# Side-chain edits in a minibinder for molybdopterin synthase

The starting design is a helical, 92-residue minibinder modelled against the molybdopterin synthase catalytic subunit from Leptospiraceae. Its fourth helix lies along the target, supported by helices 1 and 3.

Target: MYLQEEVIDLSYLIAQAHDPSSGAVVLFSGEPRDSGGTEKKKVVHLFYEAYAPMAEPMIAQILNEATEIFHLKKAICVHRTGIVYPEESSVCVITTSSHRKEAYESNRYIIDRVKHEVPIWKKEFFSDGTSEWTLNCAGCAAGATGHERYTPLKARR

Starting binder: SKEKLEELTDAAKTLYEILEEIAESRGDIKSPSYKELKDFVQFLIDTGEYTEDNFSKLYDLLEKFIEKDGLSPSESKRILQIYDYMLKVYYN

Structure prediction before any mutation:
């Protein structure tokens, strides 16, 4: 399972990522920032929802594809659901490979795809008592190629 | 198949819940576009009639709601991701 409500234990996860034939382990921890939303208000915590029937197999596929492309020895991705407080990890991605280049590049590849493609949604709660559903990545708002919103498949006629 | 129908109905129920969340966060939307969309999603849940024509109508109603009620990019992405999942299940 790639989704969990419990706090991510980063030390535990990196302990699972070592490989005797690998010279590199890269860990990314995505964490709440102290400002966010349209008006850059002070963030007191985040809330994540996910559509697990779609999200779980998508994360599995992203990890498998990254492993094949970058020749990884290990690939780990864990994303929180529910309330995430400042200084907690919302998402952890760990990549392990023979050399550092592939570990770095695959780590970026994984987190970018997760944030862009996977149905995990972030709500930011502000100190003024308001909240807002916000995008997980800047490219999602403008689209990777312009001003377009997410463009789904359309039914054929 | 029975499995496809269950998956599609689960996704439609999720979509319905998300629509209600968006409406509540905006002071309980009562616009014609919201009502029409909500009623059509309920129709799909009640009948199980997941057809190409009904998916085309669902998409049109989603876009109308997004445009007329001025949904944010994040709100729009949430509902459109579920729609995309439903299409993938239907055509798979």
């Amino acid at each position: 399972m790639y989704l969990q409500e419990e706090v991510i234990d980063l030390s535990y996860l990196i302990a699972q990522a070592h490989d005797p034939s690998s010279g590199a382990v890269v860990l990314f921890s995505g964490e709440p920032r102290d400002s966010g939303g349209t008006e850059k208000k002070k963030v007191v915590h985040l809330f994540y929802e996910a559509y697990a029937p779609m999200a779980e197999p998508m994360i599995a596929q992203i990890l498998n594809e990254a492993t094949e492309i970058f020749h990884l020895k290990k690939a780990i991705c864990v994303h929180r659901t529910g309330i995430v407080y400042p200084e907690e990890s919302s998402v952890c991605v760990i990549t392990t490979s023979s050399h550092r280049k592939e570990a770095y590049e695959s780590n970026r590849y994984i987190i970018d795809r997760v944030k862009h493609e996977v149905p995990i949604w972030k709500k930011e709660f502000f100190s003024d008592g308001t909240s807002e559903w916000t995008l997980n990545c800047a490219g999602c708002a403008a689209g990777a190629t312009g001003h377009e919103r997410y463009t789904p498949l359309k039914a054929r006629r | 198949s029975k499995e496809k129908l269950e998956e599609l109905t689960d996704a439609a129920k999720t979509l319905y819940e998300i629509l209600e969340e968006i409406a509540e966060s905006r002071g309980d939307i009562k616009s014609p576009s919201y009502k029409e969309l909500k009623d059509f999603v309920q129709f799909l849940i009640d009948t199980g009639e997941y057809t190409e024509d009904n998916f085309s109508k669902l998409y049109d109603l989603l876009e109308k709601f997004i445009e007329k009620d001025g949904l944010s990019p994040s709100e729009s992405k949430r509902i459109l991701q579920i729609y995309d999942y439903m299409l993938k299940v239907y055509y798979n």

Helix 4 meets the target's aromatic Tyr51, Trp121, Trp133 and Tyr150 and hydrogen-bonds to exposed backbone. Below, residues belong to the binder unless assigned to the target, and the baseline is the best design so far. All structures, and all judgments of tighter, weaker or unchanged binding, come from computation rather than measurement.

## Mutant 1

What do D84N and Y85Q do in helix 4?

The mutant is predicted to bind much more weakly. Asp84 hydrogen-bonds to the target's Tyr150 and Leu153 backbone, while Tyr85 rests against target Tyr51 and Met54. The mutant cannot be placed reliably, so its contacts are unknown.

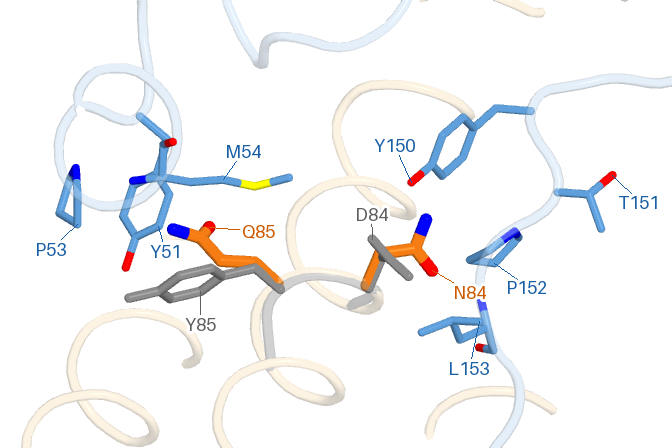
D84N and Y85Q overlaid on the baseline pose near target Tyr51 and Tyr150, with old side chains gray, new ones orange and target residues blue. Here and below, any dashes link polar atoms that lie close in one sampled model; only those that persist from model to model count as bonds in the text.

## Mutant 2

How do E17R in helix 1 and S56D in helix 3 fare?

This design is predicted to bind more tightly and becomes the baseline. Glu17 has no lasting partner, whereas Arg17 forms a salt bridge with target Glu49. Asp56 gives up serine's contact with target Arg157. The new charge pair plausibly helps, though neither edit is tested alone.

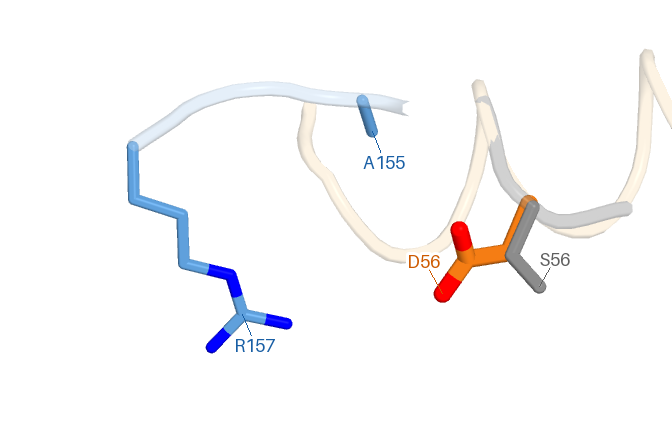
S56D beside target Ala155 and Arg157.

## Mutant 3

What follows from I18V in helix 1 with Y91Q in helix 4?

The pair is predicted to bind more weakly. Val18 still touches target Trp121, but Gln91 only grazes target Arg157, losing tyrosine's packing and its hydrogen bond to the target's Arg156 backbone. Glu63 also loses its salt bridge to target Arg149. Either edit could be responsible.

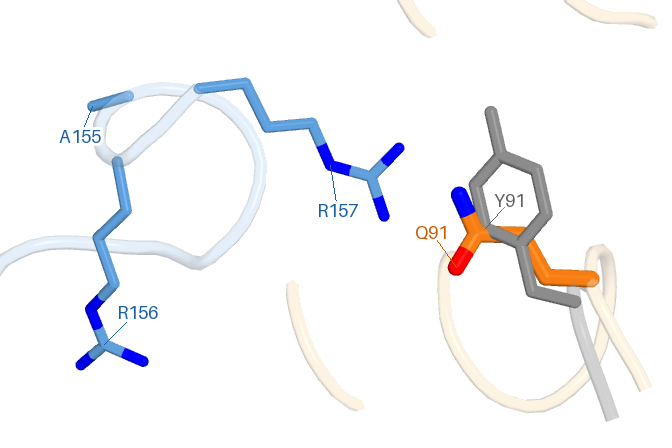
Y91Q beside target Ala155, Arg156 and Arg157.

## Mutant 4

What if D10N and E67Q neutralize acids in helices 1 and 3?

The result is predicted to bind far more weakly, and its pose shifts. Asp10's hydrogen bond to target Tyr51 dwindles to a glancing contact, and Gln67 loses a marginal contact with target Arg149. Aspartate, the stronger acceptor, may help position helix 1.

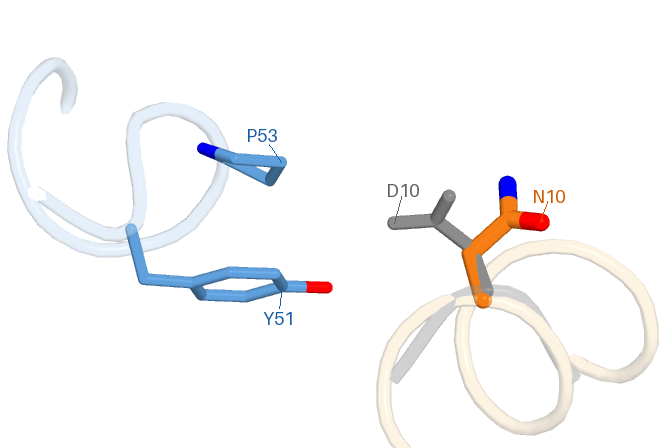
D10N near target Tyr51 and Pro53.

## Mutant 5

How does helix 1 take D10Y with I18K?

This mutant is predicted to bind much more weakly. Tyr10 trades the hydrogen bond for packing against target Tyr51 and Pro53. Lys18 stays against target Trp121 and adds a salt bridge to target Glu49. The lost bond, or a charge in a hydrophobic spot, may outweigh these gains.

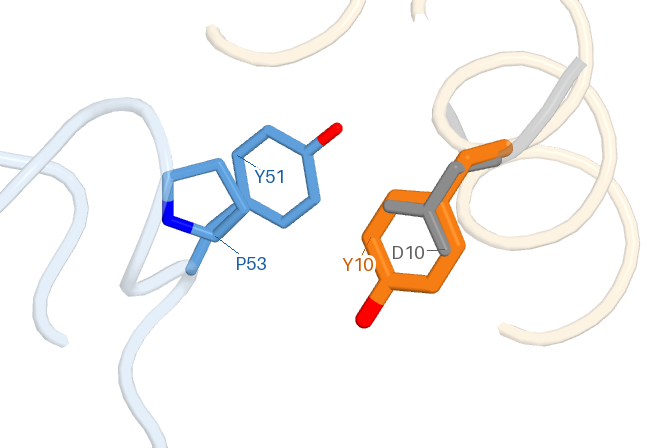
D10Y near target Tyr51 and Pro53.

## Mutant 6

What happens with F55L in helix 3 and K88L in helix 4?

Together they give a new baseline, predicted to bind more tightly. Lys88 only brushes target Leu153, whereas Leu88 settles against it, a hydrophobic match that may explain the gain. Position 55 makes no steady target contact either way, though an indirect contribution is possible.

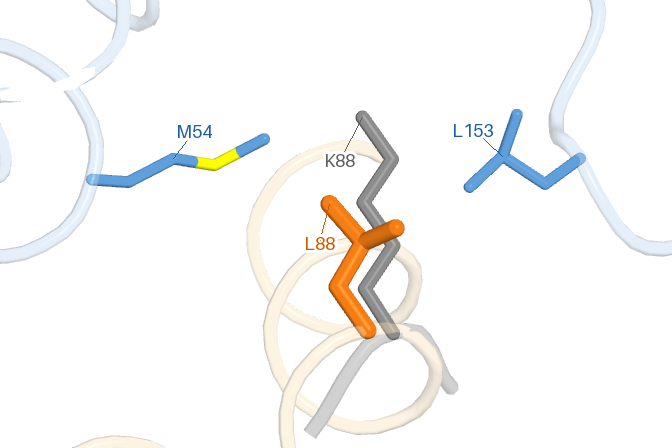
K88L with target Met54 and Leu153.

## Mutant 7

Does D56N alone matter in helix 3?

It is predicted to bind about as tightly, and the baseline keeps Asp56. That residue now forms a salt bridge with target Lys154, which asparagine replaces with a hydrogen bond. The charge appears dispensable.

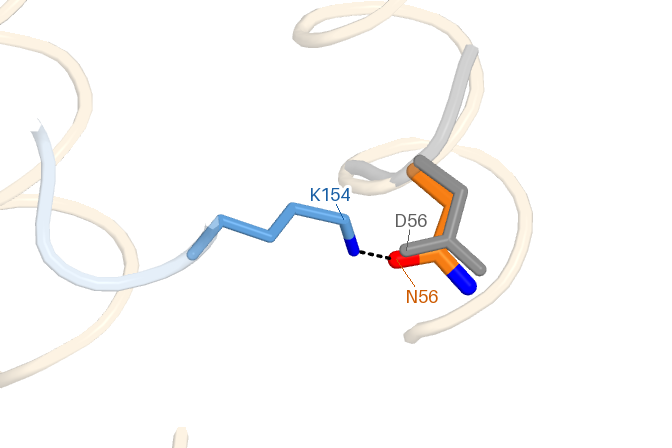
D56N beside target Lys154.

## Mutant 8

What comes of E21W in helix 1 with P73Q in helix 4?

The design is predicted to bind far more weakly. Trp21 lies against target Glu49, removing a like-charge pairing but also Glu21's hydrogen bond to target Trp133. Gln73 reaches target Leu135 and Arg149, where proline merely skims the former. Tryptophan's bulk or the loss of proline's rigidity could be the cost.

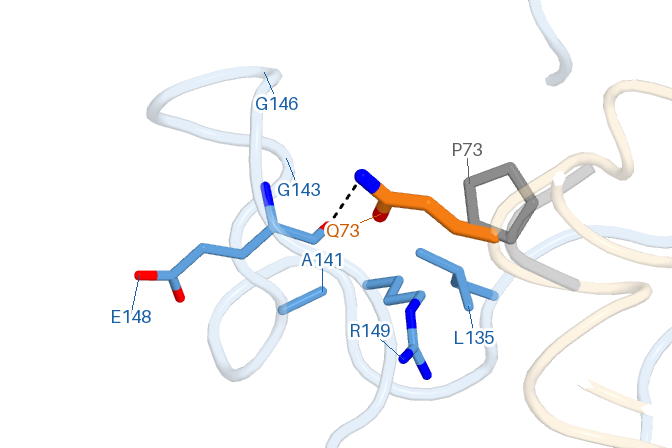
P73Q near target Leu135, Glu148 and Arg149.

## Mutant 9

What does Y91G do at the end of helix 4?

Predicted binding is essentially unchanged, and the baseline stands. Tyr91 has no persistent target contact in this baseline, nor does glycine, so the ring seems unnecessary here.

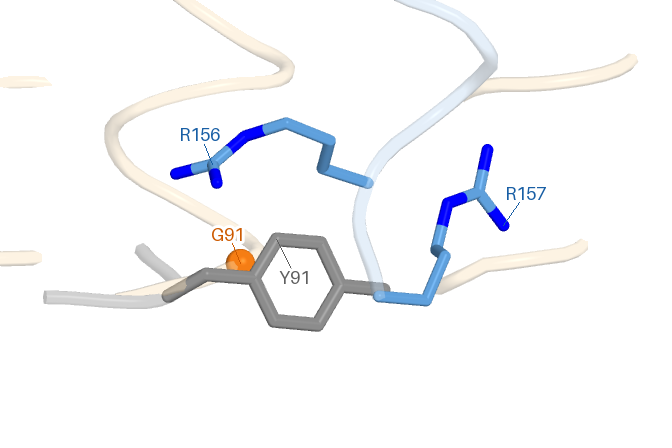
Y91G near target Arg156 and Arg157.

## Mutant 10

How does helix 4 respond to R78K and L87V?

The mutant is predicted to bind about equally well and is not kept. Lys78 preserves arginine's salt bridge to target Glu49 and contact with target Trp121, but misses target Trp133. Val87 drops only a faint contact with target Lys154.

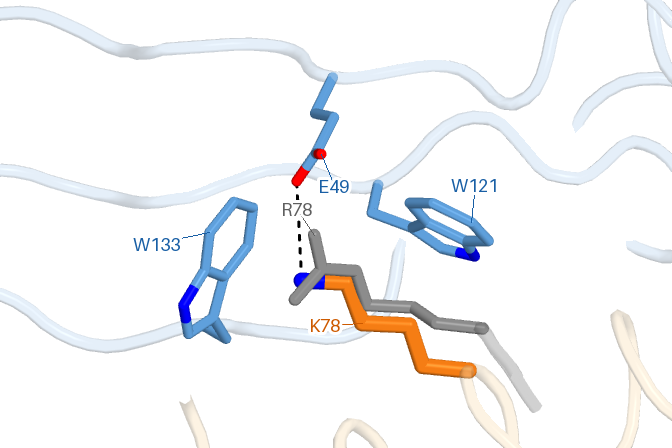
R78K among target Glu49, Trp121 and Trp133.

## Mutant 11

What if R17A and I18V shorten neighbors in helix 1?

This version is predicted to bind much more weakly. Ala17 cannot bridge to target Glu49, and Val18 falls away from target Trp121. Ala11 and Ile82 also lose contact with target Tyr51, suggesting that the whole patch loosens.

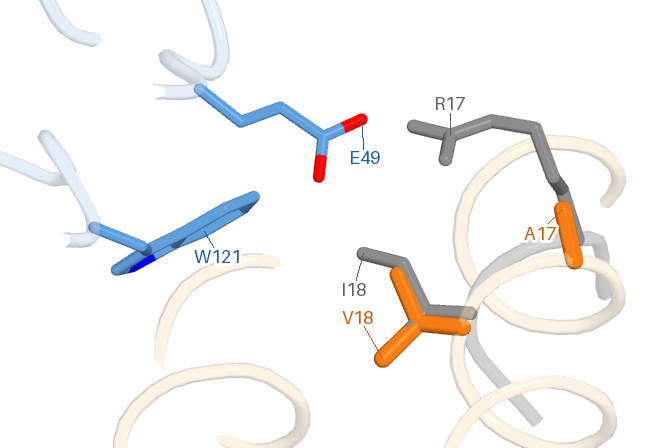
R17A and I18V beside target Glu49 and Trp121.

## Mutant 12

Where do E63D in helix 3 and R78M in helix 4 lead?

Predicted binding holds level, leaving the baseline in place. Their respective salt bridges to target Arg149 and Glu49 disappear, but Met78 still lies against target Trp121 and Trp133. A long, flexible side chain may matter more than charge at position 78.

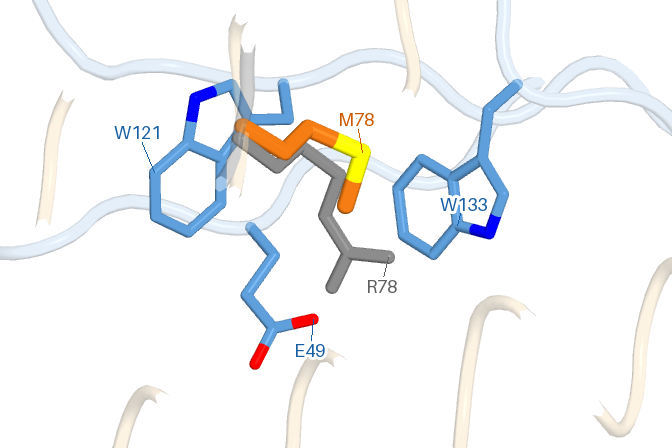
R78M among target Glu49, Trp121 and Trp133.

## Mutant 13

What is the effect of K77E and L87Q in helix 4?

The mutant is predicted to bind more weakly. Lys77 hydrogen-bonds to the backbone of target Lys115 and His116. Glu77 still touches target Tyr150 but cannot donate to those carbonyls, the likelier cause, since Gln87 grazes target Lys154 just as leucine does.

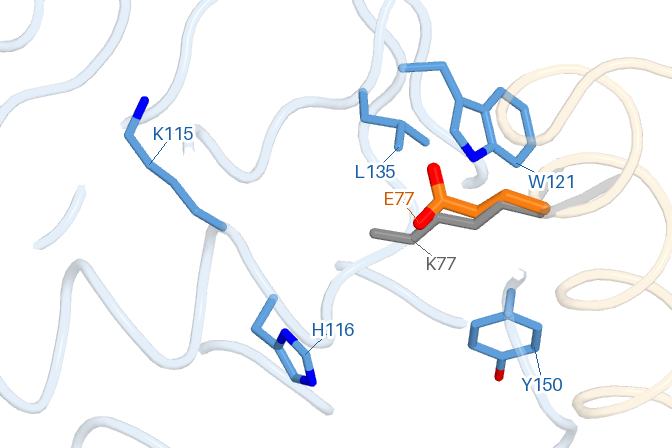
K77E near target Lys115, His116 and Tyr150.

## Mutant 14

How do the aromatic edits T14F and E21W fare in helix 1?

With both, the design is predicted to bind far more weakly. Phe14 extends threonine's contact with target Tyr51 to target Glu49, Ala50 and Trp121, and Trp21 touches target Trp133 without glutamate's hydrogen bond. The pose shifts, and Asp10 and Ser74 lose their hydrogen bonds, suggesting crowding.

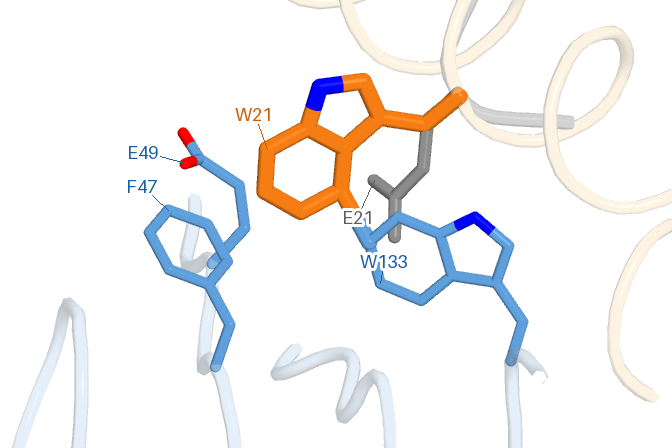
E21W near target Phe47, Glu49 and Trp133, with the old binder overlaid on the new pose.

## Mutant 15

What do K77A and R78Y do together in helix 4?

The pair is predicted to bind much more weakly. Alanine cannot make Lys77's bonds to the target backbone, and rigid tyrosine may fit poorly where Arg78 meets target Trp121 and Trp133. No dependable pose emerges, so both explanations are tentative.

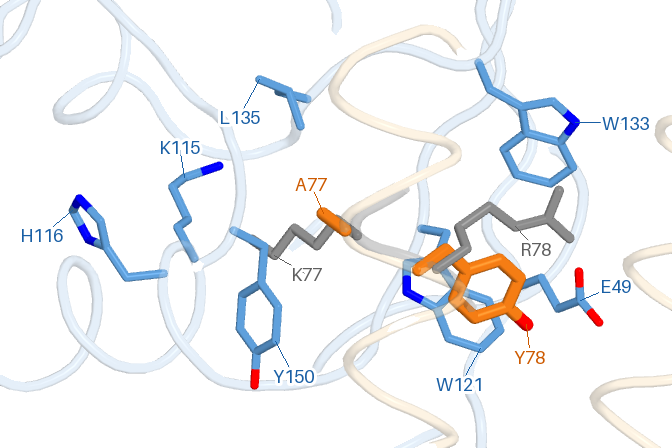
K77A and R78Y overlaid on the baseline pose near target His116, Trp121 and Trp133.

## Mutant 16

What happens when S74A removes a hydroxyl from helix 4?

The mutant is predicted to bind more tightly, and the edit is kept. Ala74 loses serine's hydrogen bond to the target's Trp133 backbone but still nestles against target Trp133, Thr134 and Leu135. The contacts alone do not explain the gain; alanine may favor the helix or cost less to bury.

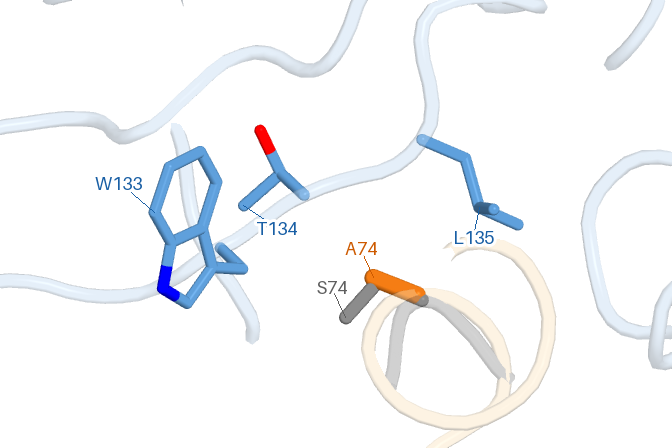
S74A against target Trp133, Thr134 and Leu135.

## What the target wants

The best design carries E17R, F55L, S56D, S74A and K88L, and is predicted to bind much more tightly than the start.

Final binder: SKEKLEELTDAAKTLYRILEEIAESRGDIKSPSYKELKDFVQFLIDTGEYTEDNLDKLYDLLEKFIEKDGLSPAESKRILQIYDYMLLVYYN

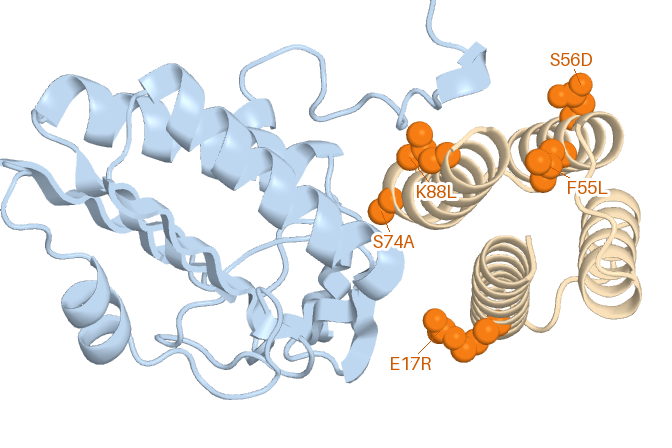
The final complex, with the target pale blue, the binder pale orange and side chains that differ from the start as orange spheres.

On helix 4, the predictions favor a small nonpolar residue at 74, a hydrogen-bond donor such as lysine at 77, a long flexible side chain at 78 and leucine at 88, tested only alongside Leu55. They also favor keeping the Asp84 and Tyr85 pair. Leu80, Gln81 and Ile82 sit in the modelled interface but are untested.

On helix 1, paired edits point to Asp10 for target Tyr51, Arg17 for target Glu49 and Ile18 for target Trp121. Positions 56, 63, 87 and 91 each tolerate at least one substitution.

The predictions disfavor the tested combinations that put bulky rings at 10, 14 or 21, shorten or charge Ile18, or remove the donor at 77. Added contacts alone do not ensure tighter predicted binding.